Q: How does a binder hold a largely helical site where greasy methionine, leucine and valine side chains lie among charged arginines and a glutamate? The target is a DUF721 domain-containing protein from Terriglobus, possibly a single domain of it.

Target sequence: MQTMRDLLRSVLGDSLSALPPVERLAAAWPVAAGSSIAVHSLVARLEGTVVTVHVADRAWLQQLRSMTPQLRGELSRIARVPLTDILFEYSHD

Starting 88-residue minibinder: VSKEEVLEAIEELIALIEYAKKRIRRAKPKKFDSRFDRFENYLSSLDELESQVKRIRRRLRNGEEPTEDTVDILKDIAAGVAAILIAA

Predicted structure:
């Protein structure tokens, strides 16, 4: 059985395959994290299997860190990029 | 096809479109650059895709049930956004 969200994730994985890994992660981030979080954050870089996400609102930082295992799994699956960790950094710049 | 699941996917798709607009605006060349019109067209296309998604959202919120056509349209929109991101 395939849900609409599973279909969206599959279409994105197939369609984004031509982009470099860090760009696949950046495009997948809003889908993995949801619109409320994505407004205040952005994938900044990928170093090995560790992606760094800049967060513009310090109030979100603690919550995002607590959600790391779920977000990492979803982001890796959607972007089709193997990840071992997500680092959240506050960025007011 | 669950209406709740389709509405959740719609919110994710809108978030993706907003990311795409932000990325295109950041990369958009100056008016004298030969690529300027192409990037303006990307933004216009993204606005139209977002309007289509929001119209579907409004109809579902007003009681309409999603169909296989609804799902197909949303899939096509997602692929269209991805194509713009690749082309940009």
């Amino acid at each position: 059985m395939q849900t609409m969200r599973d279909l969206l994730r599959s279409v994105l994985g197939d369609s984004l395959s031509a982009l470099p890994p860090v760009e696949r992660l950046a495009a997948a981030w809003p889908v993995a994290a949801g619109s409320s979080i994505a407004v205040h954050s952005l994938v900044a870089r990928l170093e090995g299997t560790v992606v760094t996400v800049h967060v513009a609102d310090r109030a979100w930082l603690q919550q995002l860190r607590s959600m790391t295992p779920q977000l990492r799994g979803e982001l890796s699956r959607i972007a089709r990029v193997p990840l071992t960790d997500i680092l959240f950094e506050y960025s007011h710049d | 096809v669950s209406k709740e699941e389709v509405l959740e996917a719609i919110e994710e798709l809108i978030a993706l479109i907003e990311y795409a607009k932000k990325r295109i605006r950041r990369a958009k060349p100056k008016k004298f650059d030969s690529r300027f019109d192409r990037f303006e067209n990307y933004l216009s296309s993204l606005d139209e895709l977002e309007s289509q998604v929001k119209r579907i959202r409004r109809r579902l919120r007003n009681g309409e049930e999603p169909t296989e056509d609804t799902v197909d349209i949303l899939k096509d929109i997602a692929a269209g956004v991805a194509a713009i991101l690749i082309a940009a």

A: It has to suit both kinds of chemistry. The structures here are modeled, so every effect on binding is a prediction, not a measurement. Each design mutates the template, meaning the best binder so far.

Q: Is arginine 23 to asparagine a good or bad idea for binding?

A: Bad; predicted binding drops sharply. Arg23, on the binder's first helix, forms a salt bridge with target Glu23. Short, neutral asparagine cannot replace that charge pair, which may explain why no reliable binding pose emerges.

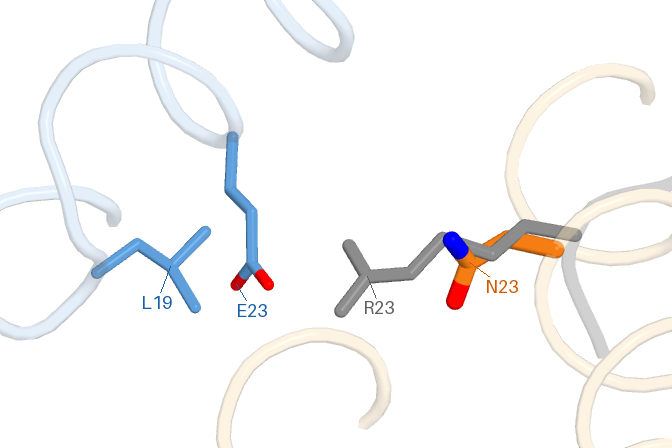
Arginine 23 to asparagine near target Leu19 and Glu23, with the old side chain gray, the new one orange and target residues blue. Here and below, any dashes link polar atoms that lie close in one sampled model; a bond that most other predictions lack is treated as absent in the text.

Q: Would lysine 75 to glutamine loosen the grip?

A: No, the modeled grip stays about the same, and the template stands. On the third helix, Lys75 rests against target Val11; glutamine keeps that contact and adds target Leu7. The charge seems dispensable.

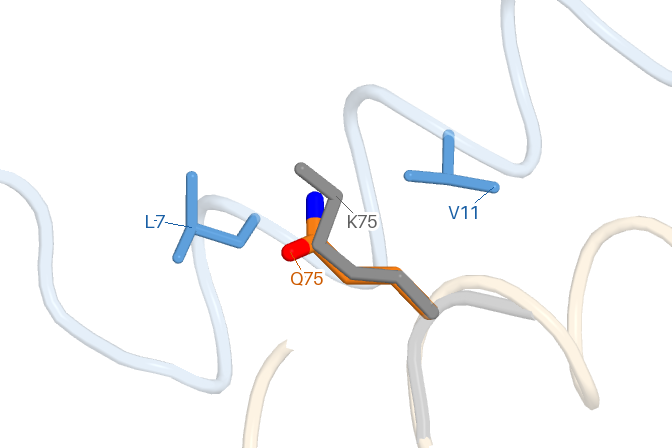
Lysine 75 to glutamine beside target Leu7 and Val11.

Q: How does a design combining valine 6 to tyrosine, alanine 9 to leucine and arginine 23 to histidine fare?

A: Far worse in prediction, with no dependable placement. In the template's first helix, Val6 and Ala9 meet target Met4, and Ala9 also meets target Arg5. Larger residues may crowd them, while histidine probably forfeits the salt bridge. The effects cannot be separated.

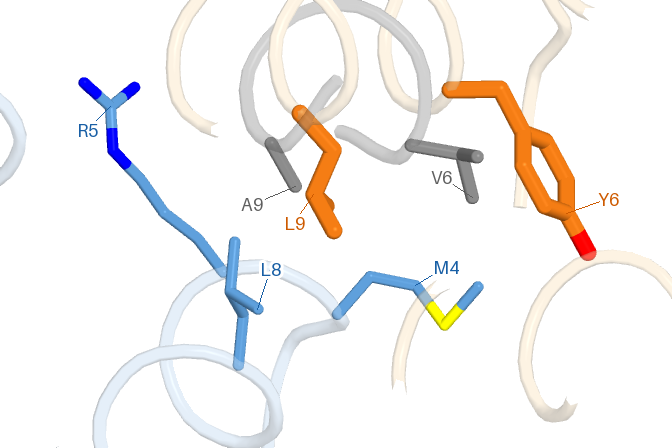
Alanine 9 to leucine and valine 6 to tyrosine near target Met4, Arg5 and Leu8.

Q: Is leucine 13 to histidine likely to strengthen binding?

A: No, it is predicted to weaken it. First-helix Leu13 only grazes target Leu8. Histidine makes fuller contact there, but binder Glu5, Val6 and Glu12 lose their packing against target Thr3, Met4 and Val31, respectively.

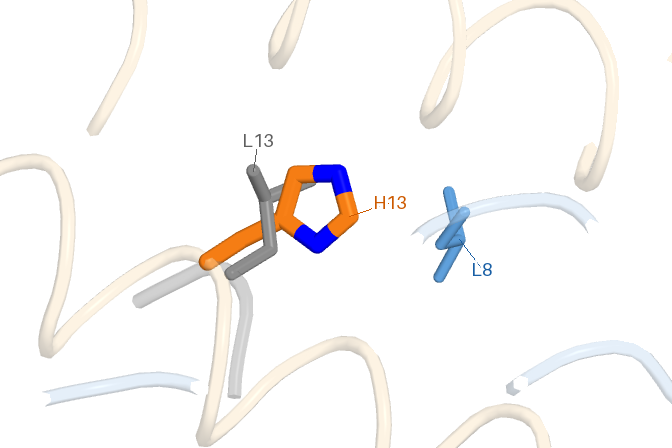
Leucine 13 to histidine beside target Leu8.

Q: Tyrosine 19 to glutamine: good idea or bad?

A: Bad; computed binding falls steeply. Tyr19, on the first helix, lies against target Ala26, Ala27 and Leu42. Flexible, polar glutamine probably covers this nonpolar patch poorly, and the design has no convincing pose.

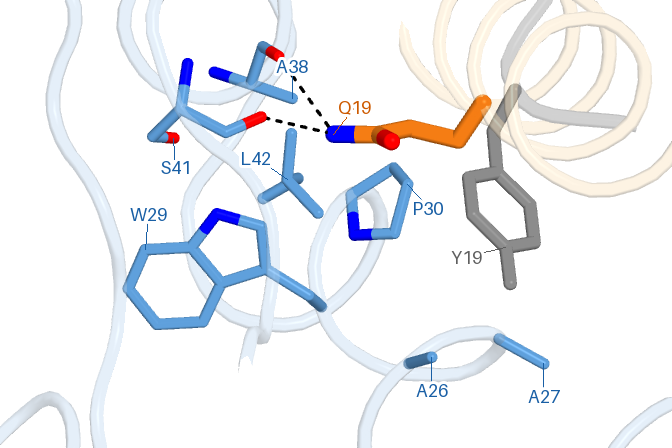
Tyrosine 19 to glutamine with target residues including Ala26, Ala27, Pro30 and Leu42.

Q: Would glutamate 12 to aspartate cost the binder grip?

A: Yes, its predicted grip loosens. First-helix Glu12 forms salt bridges with target Arg5 and Arg9 and touches target Val31. Aspartate keeps the charge but is one carbon shorter, so reach may matter, though its own placement is uncertain.

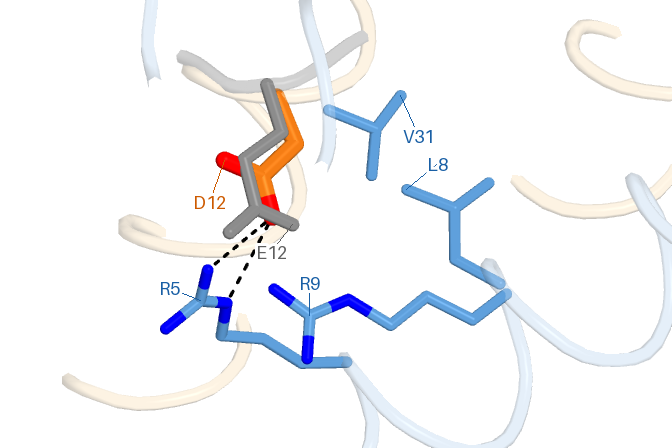
Glutamate 12 to aspartate near target Arg5, Arg9 and Val31.

Q: How does leucine 13 to tyrosine compare with the template?

A: It is predicted to fare better and becomes the template. Tyrosine packs against target Leu8 and hydrogen-bonds to its backbone, a bond that neither leucine nor histidine makes and a plausible source of the gain.

Elsewhere, binder Val1 gains contact with target Met4, binder Glu5 bonds to that methionine's backbone, and binder Ala9 shifts from it to target Leu8. Binder Tyr19 loses target Leu42, and binder Leu74 loses target Met4.

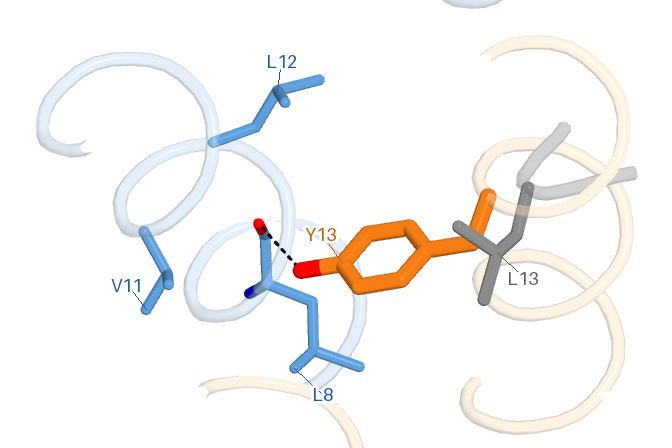
Leucine 13 to tyrosine beside target Leu8, Val11 and Leu12.

Q: Are glutamate 12 to aspartate, tyrosine 19 to isoleucine and alanine 82 to glutamate likely to strengthen binding together?

A: No, expected binding is much weaker, without a trustworthy pose. Aspartate is already unfavorable alone, and isoleucine removes the ring covering target Ala26, Ala27 and Pro30. Third-helix Ala82 fits against target Ser15 and Leu16, where a longer, charged residue may lack room. Any of these could contribute.

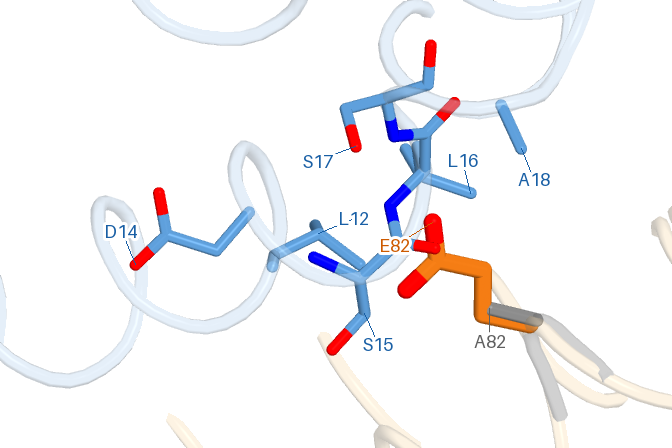
Alanine 82 to glutamate, overlaid on the template's pose, near target Asp14, Ser15 and Leu16.

Q: Is glutamate 5 to leucine good or bad for binding?

A: Bad; modeled binding drops greatly, and the pose is unresolved. First-helix Glu5 touches target Thr3 and hydrogen-bonds to the backbone of target Met4. A leucine side chain cannot hydrogen-bond, which may be the cost.

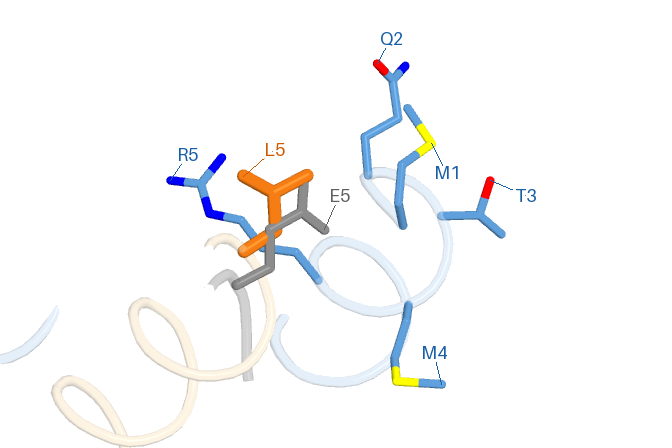
Glutamate 5 to leucine near target Thr3, Met4 and Arg5.

Q: Would glutamate 12 to proline, alanine 15 to isoleucine and isoleucine 86 to leucine loosen the grip?

A: Yes, severely in the prediction, leaving no clear docking position. Proline removes the salt bridges to both target arginines and may distort the first helix. Binder Ala15 sits against target Pro30, and third-helix Ile86 against target Ala18 and Leu19, so those fits could suffer too.

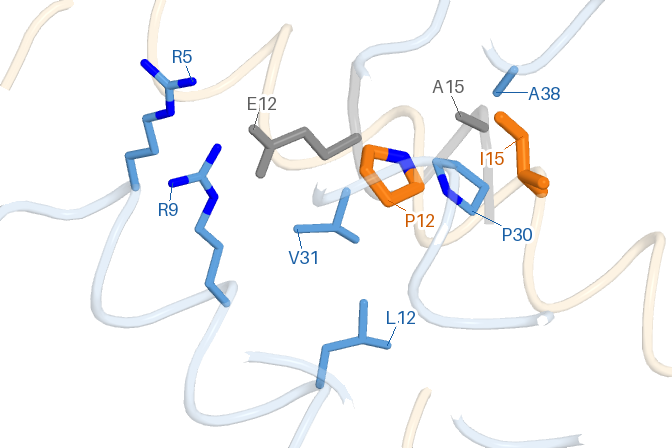
Glutamate 12 to proline and alanine 15 to isoleucine near target Arg5, Arg9, Pro30 and Val31.

Q: How does leucine 85 to phenylalanine fare?

A: Much worse, as modeled. Third-helix Leu85 only brushes target Leu16, Leu19 and Ala27. Light contact need not mean room for a rigid ring, but without a credible pose the cause stays unclear.

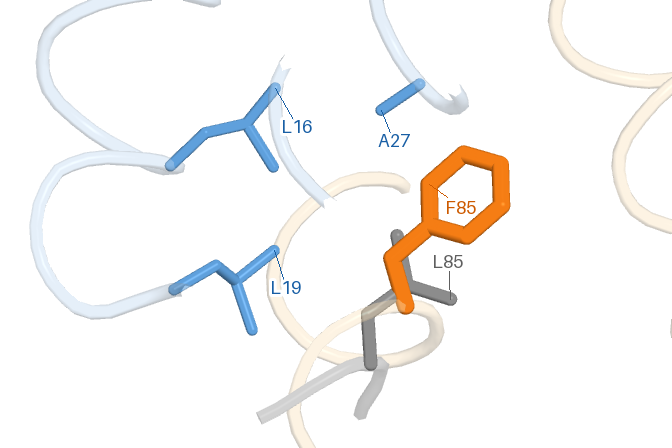
Leucine 85 to phenylalanine beside target Leu16, Leu19 and Ala27.

Q: Is stronger binding likely from alanine 82 to valine, leucine 85 to phenylalanine and isoleucine 86 to valine?

A: No, predicted binding is far weaker, with no settled arrangement. These mutations reshape the third helix where it faces target Ser15, Leu16, Ala18 and Leu19. Phenylalanine alone is already very unfavorable, so little can be inferred about either valine.

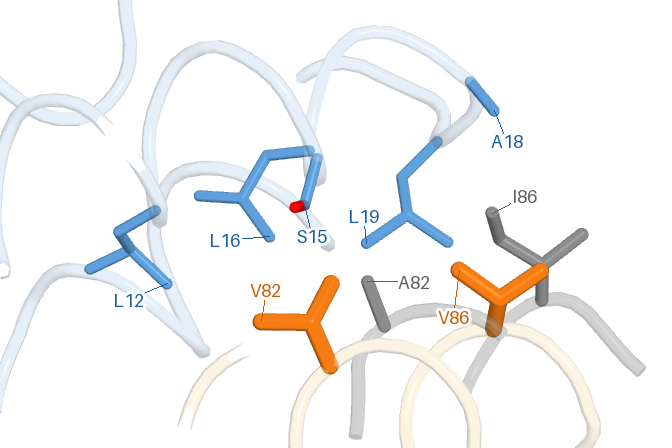
Isoleucine 86 to valine and alanine 82 to valine near target Ser15, Leu16, Ala18 and Leu19.

Q: Glutamate 5 to phenylalanine, tyrosine 19 to valine and alanine 78 to tyrosine: good idea or bad?

A: Bad; computed binding falls a long way, and the binder cannot be placed reliably. The design gives up the polar group of Glu5 and the ring of Tyr19. It also adds bulk where third-helix Ala78 skims target Val11 and Ser15. No single cause is isolated.

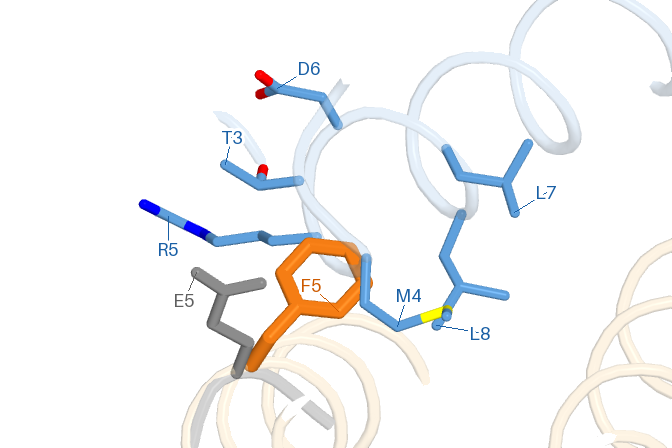
Glutamate 5 to phenylalanine, overlaid on the template's pose, near target Thr3, Met4 and Arg5.

Q: Would glutamate 8 to alanine weaken the hold?

A: No, the predicted hold tightens, and this becomes the template. First-helix Glu8 pairs with target Arg5 in the starting design, but hardly touches it once binder Tyr13 is present. Alanine is similarly distant, while binder Glu5 gains a hydrogen bond to target Thr3. The benefit may be indirect, perhaps through alanine's preference for helices.

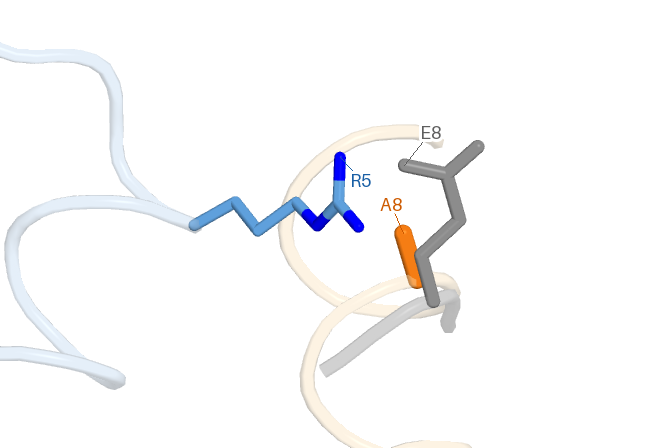
Glutamate 8 to alanine beside target Arg5.

Q: How does lysine 30 to serine fare against the template?

A: About equally in prediction, so it is not kept. Neither side chain makes lasting contact with the target from this binder loop.

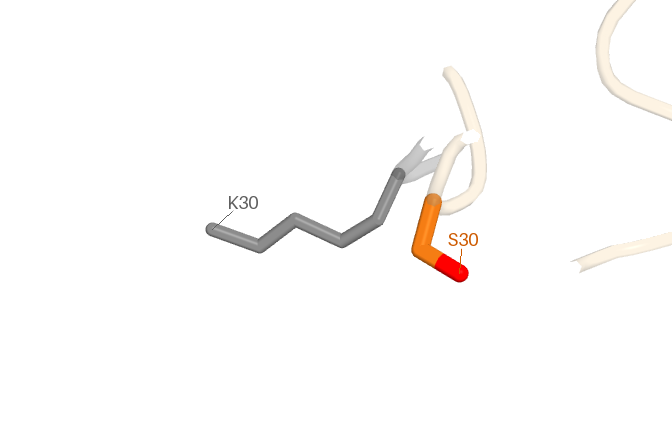
Lysine 30 to serine, with no target residue close enough to draw.

Q: Is valine 1 to phenylalanine likely to strengthen binding?

A: No, it is predicted to be roughly neutral, and valine stays. Either residue at the binder's tip meets target Met4, so the ring apparently adds little. Binder Ala9 loses contact with target Arg5.

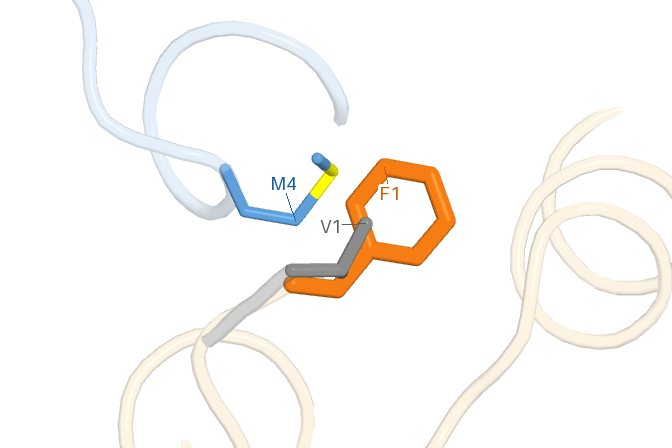
Valine 1 to phenylalanine beside target Met4.

Q: Are asparagine 62 to alanine, valine 71 to isoleucine and alanine 79 to arginine a good or bad combination?

A: Good; predicted affinity rises greatly, and all three are kept. On the third helix, Ile71 retains valine's contact with target Met4 and may fill the space better. Arg79 lightly touches target Val11 and Ser15, where alanine grazes only the serine. Second-helix position 62 has no persistent target contact either way, and binder Ala9 loses target Arg5. These modest changes do not explain so large a gain, and no one mutation can take the credit.

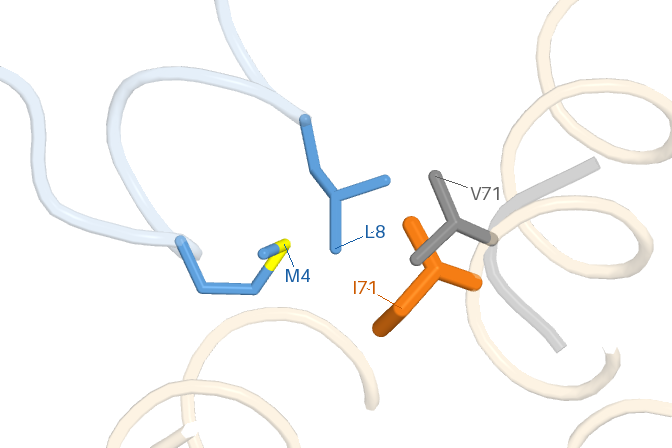
Valine 71 to isoleucine beside target Met4 and Leu8.

Q: Which design is best overall?

A: That last one, predicted to bind far better than the start. It carries leucine 13 to tyrosine, glutamate 8 to alanine, asparagine 62 to alanine, valine 71 to isoleucine and alanine 79 to arginine.

Final sequence: VSKEEVLAAIEEYIALIEYAKKRIRRAKPKKFDSRFDRFENYLSSLDELESQVKRIRRRLRAGEEPTEDTIDILKDIARGVAAILIAA

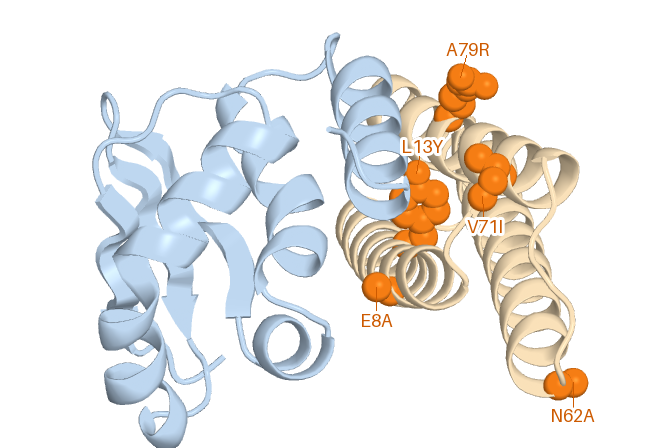
The final complex, with the target pale blue, the binder pale orange and side chains that differ from the start as orange spheres.

Q: What does this target want from a binder?

A: The predictions favor a first helix with well-placed polar groups: Glu5 bonding to target Thr3, Glu12 reaching target Arg5 and Arg9, and Arg23 pairing with target Glu23. They favor tyrosine at binder position 13, bonding to the backbone of target Leu8, and at 19, covering target Ala26, Ala27, Pro30 and Leu42. Alanine suits binder position 8.

The third helix supplies packing, from Ile71 on target Met4 to Ala82 on target Ser15 and Ile86 on target Ala18 and Leu19. Binder Ala62, Ile71 and Arg79 are supported only as a set. On the binder, the predictions argue against shortening Glu12, making position 5 greasy, putting histidine at 13 or phenylalanine at 85, and removing the ring at 19 or the charge at 23.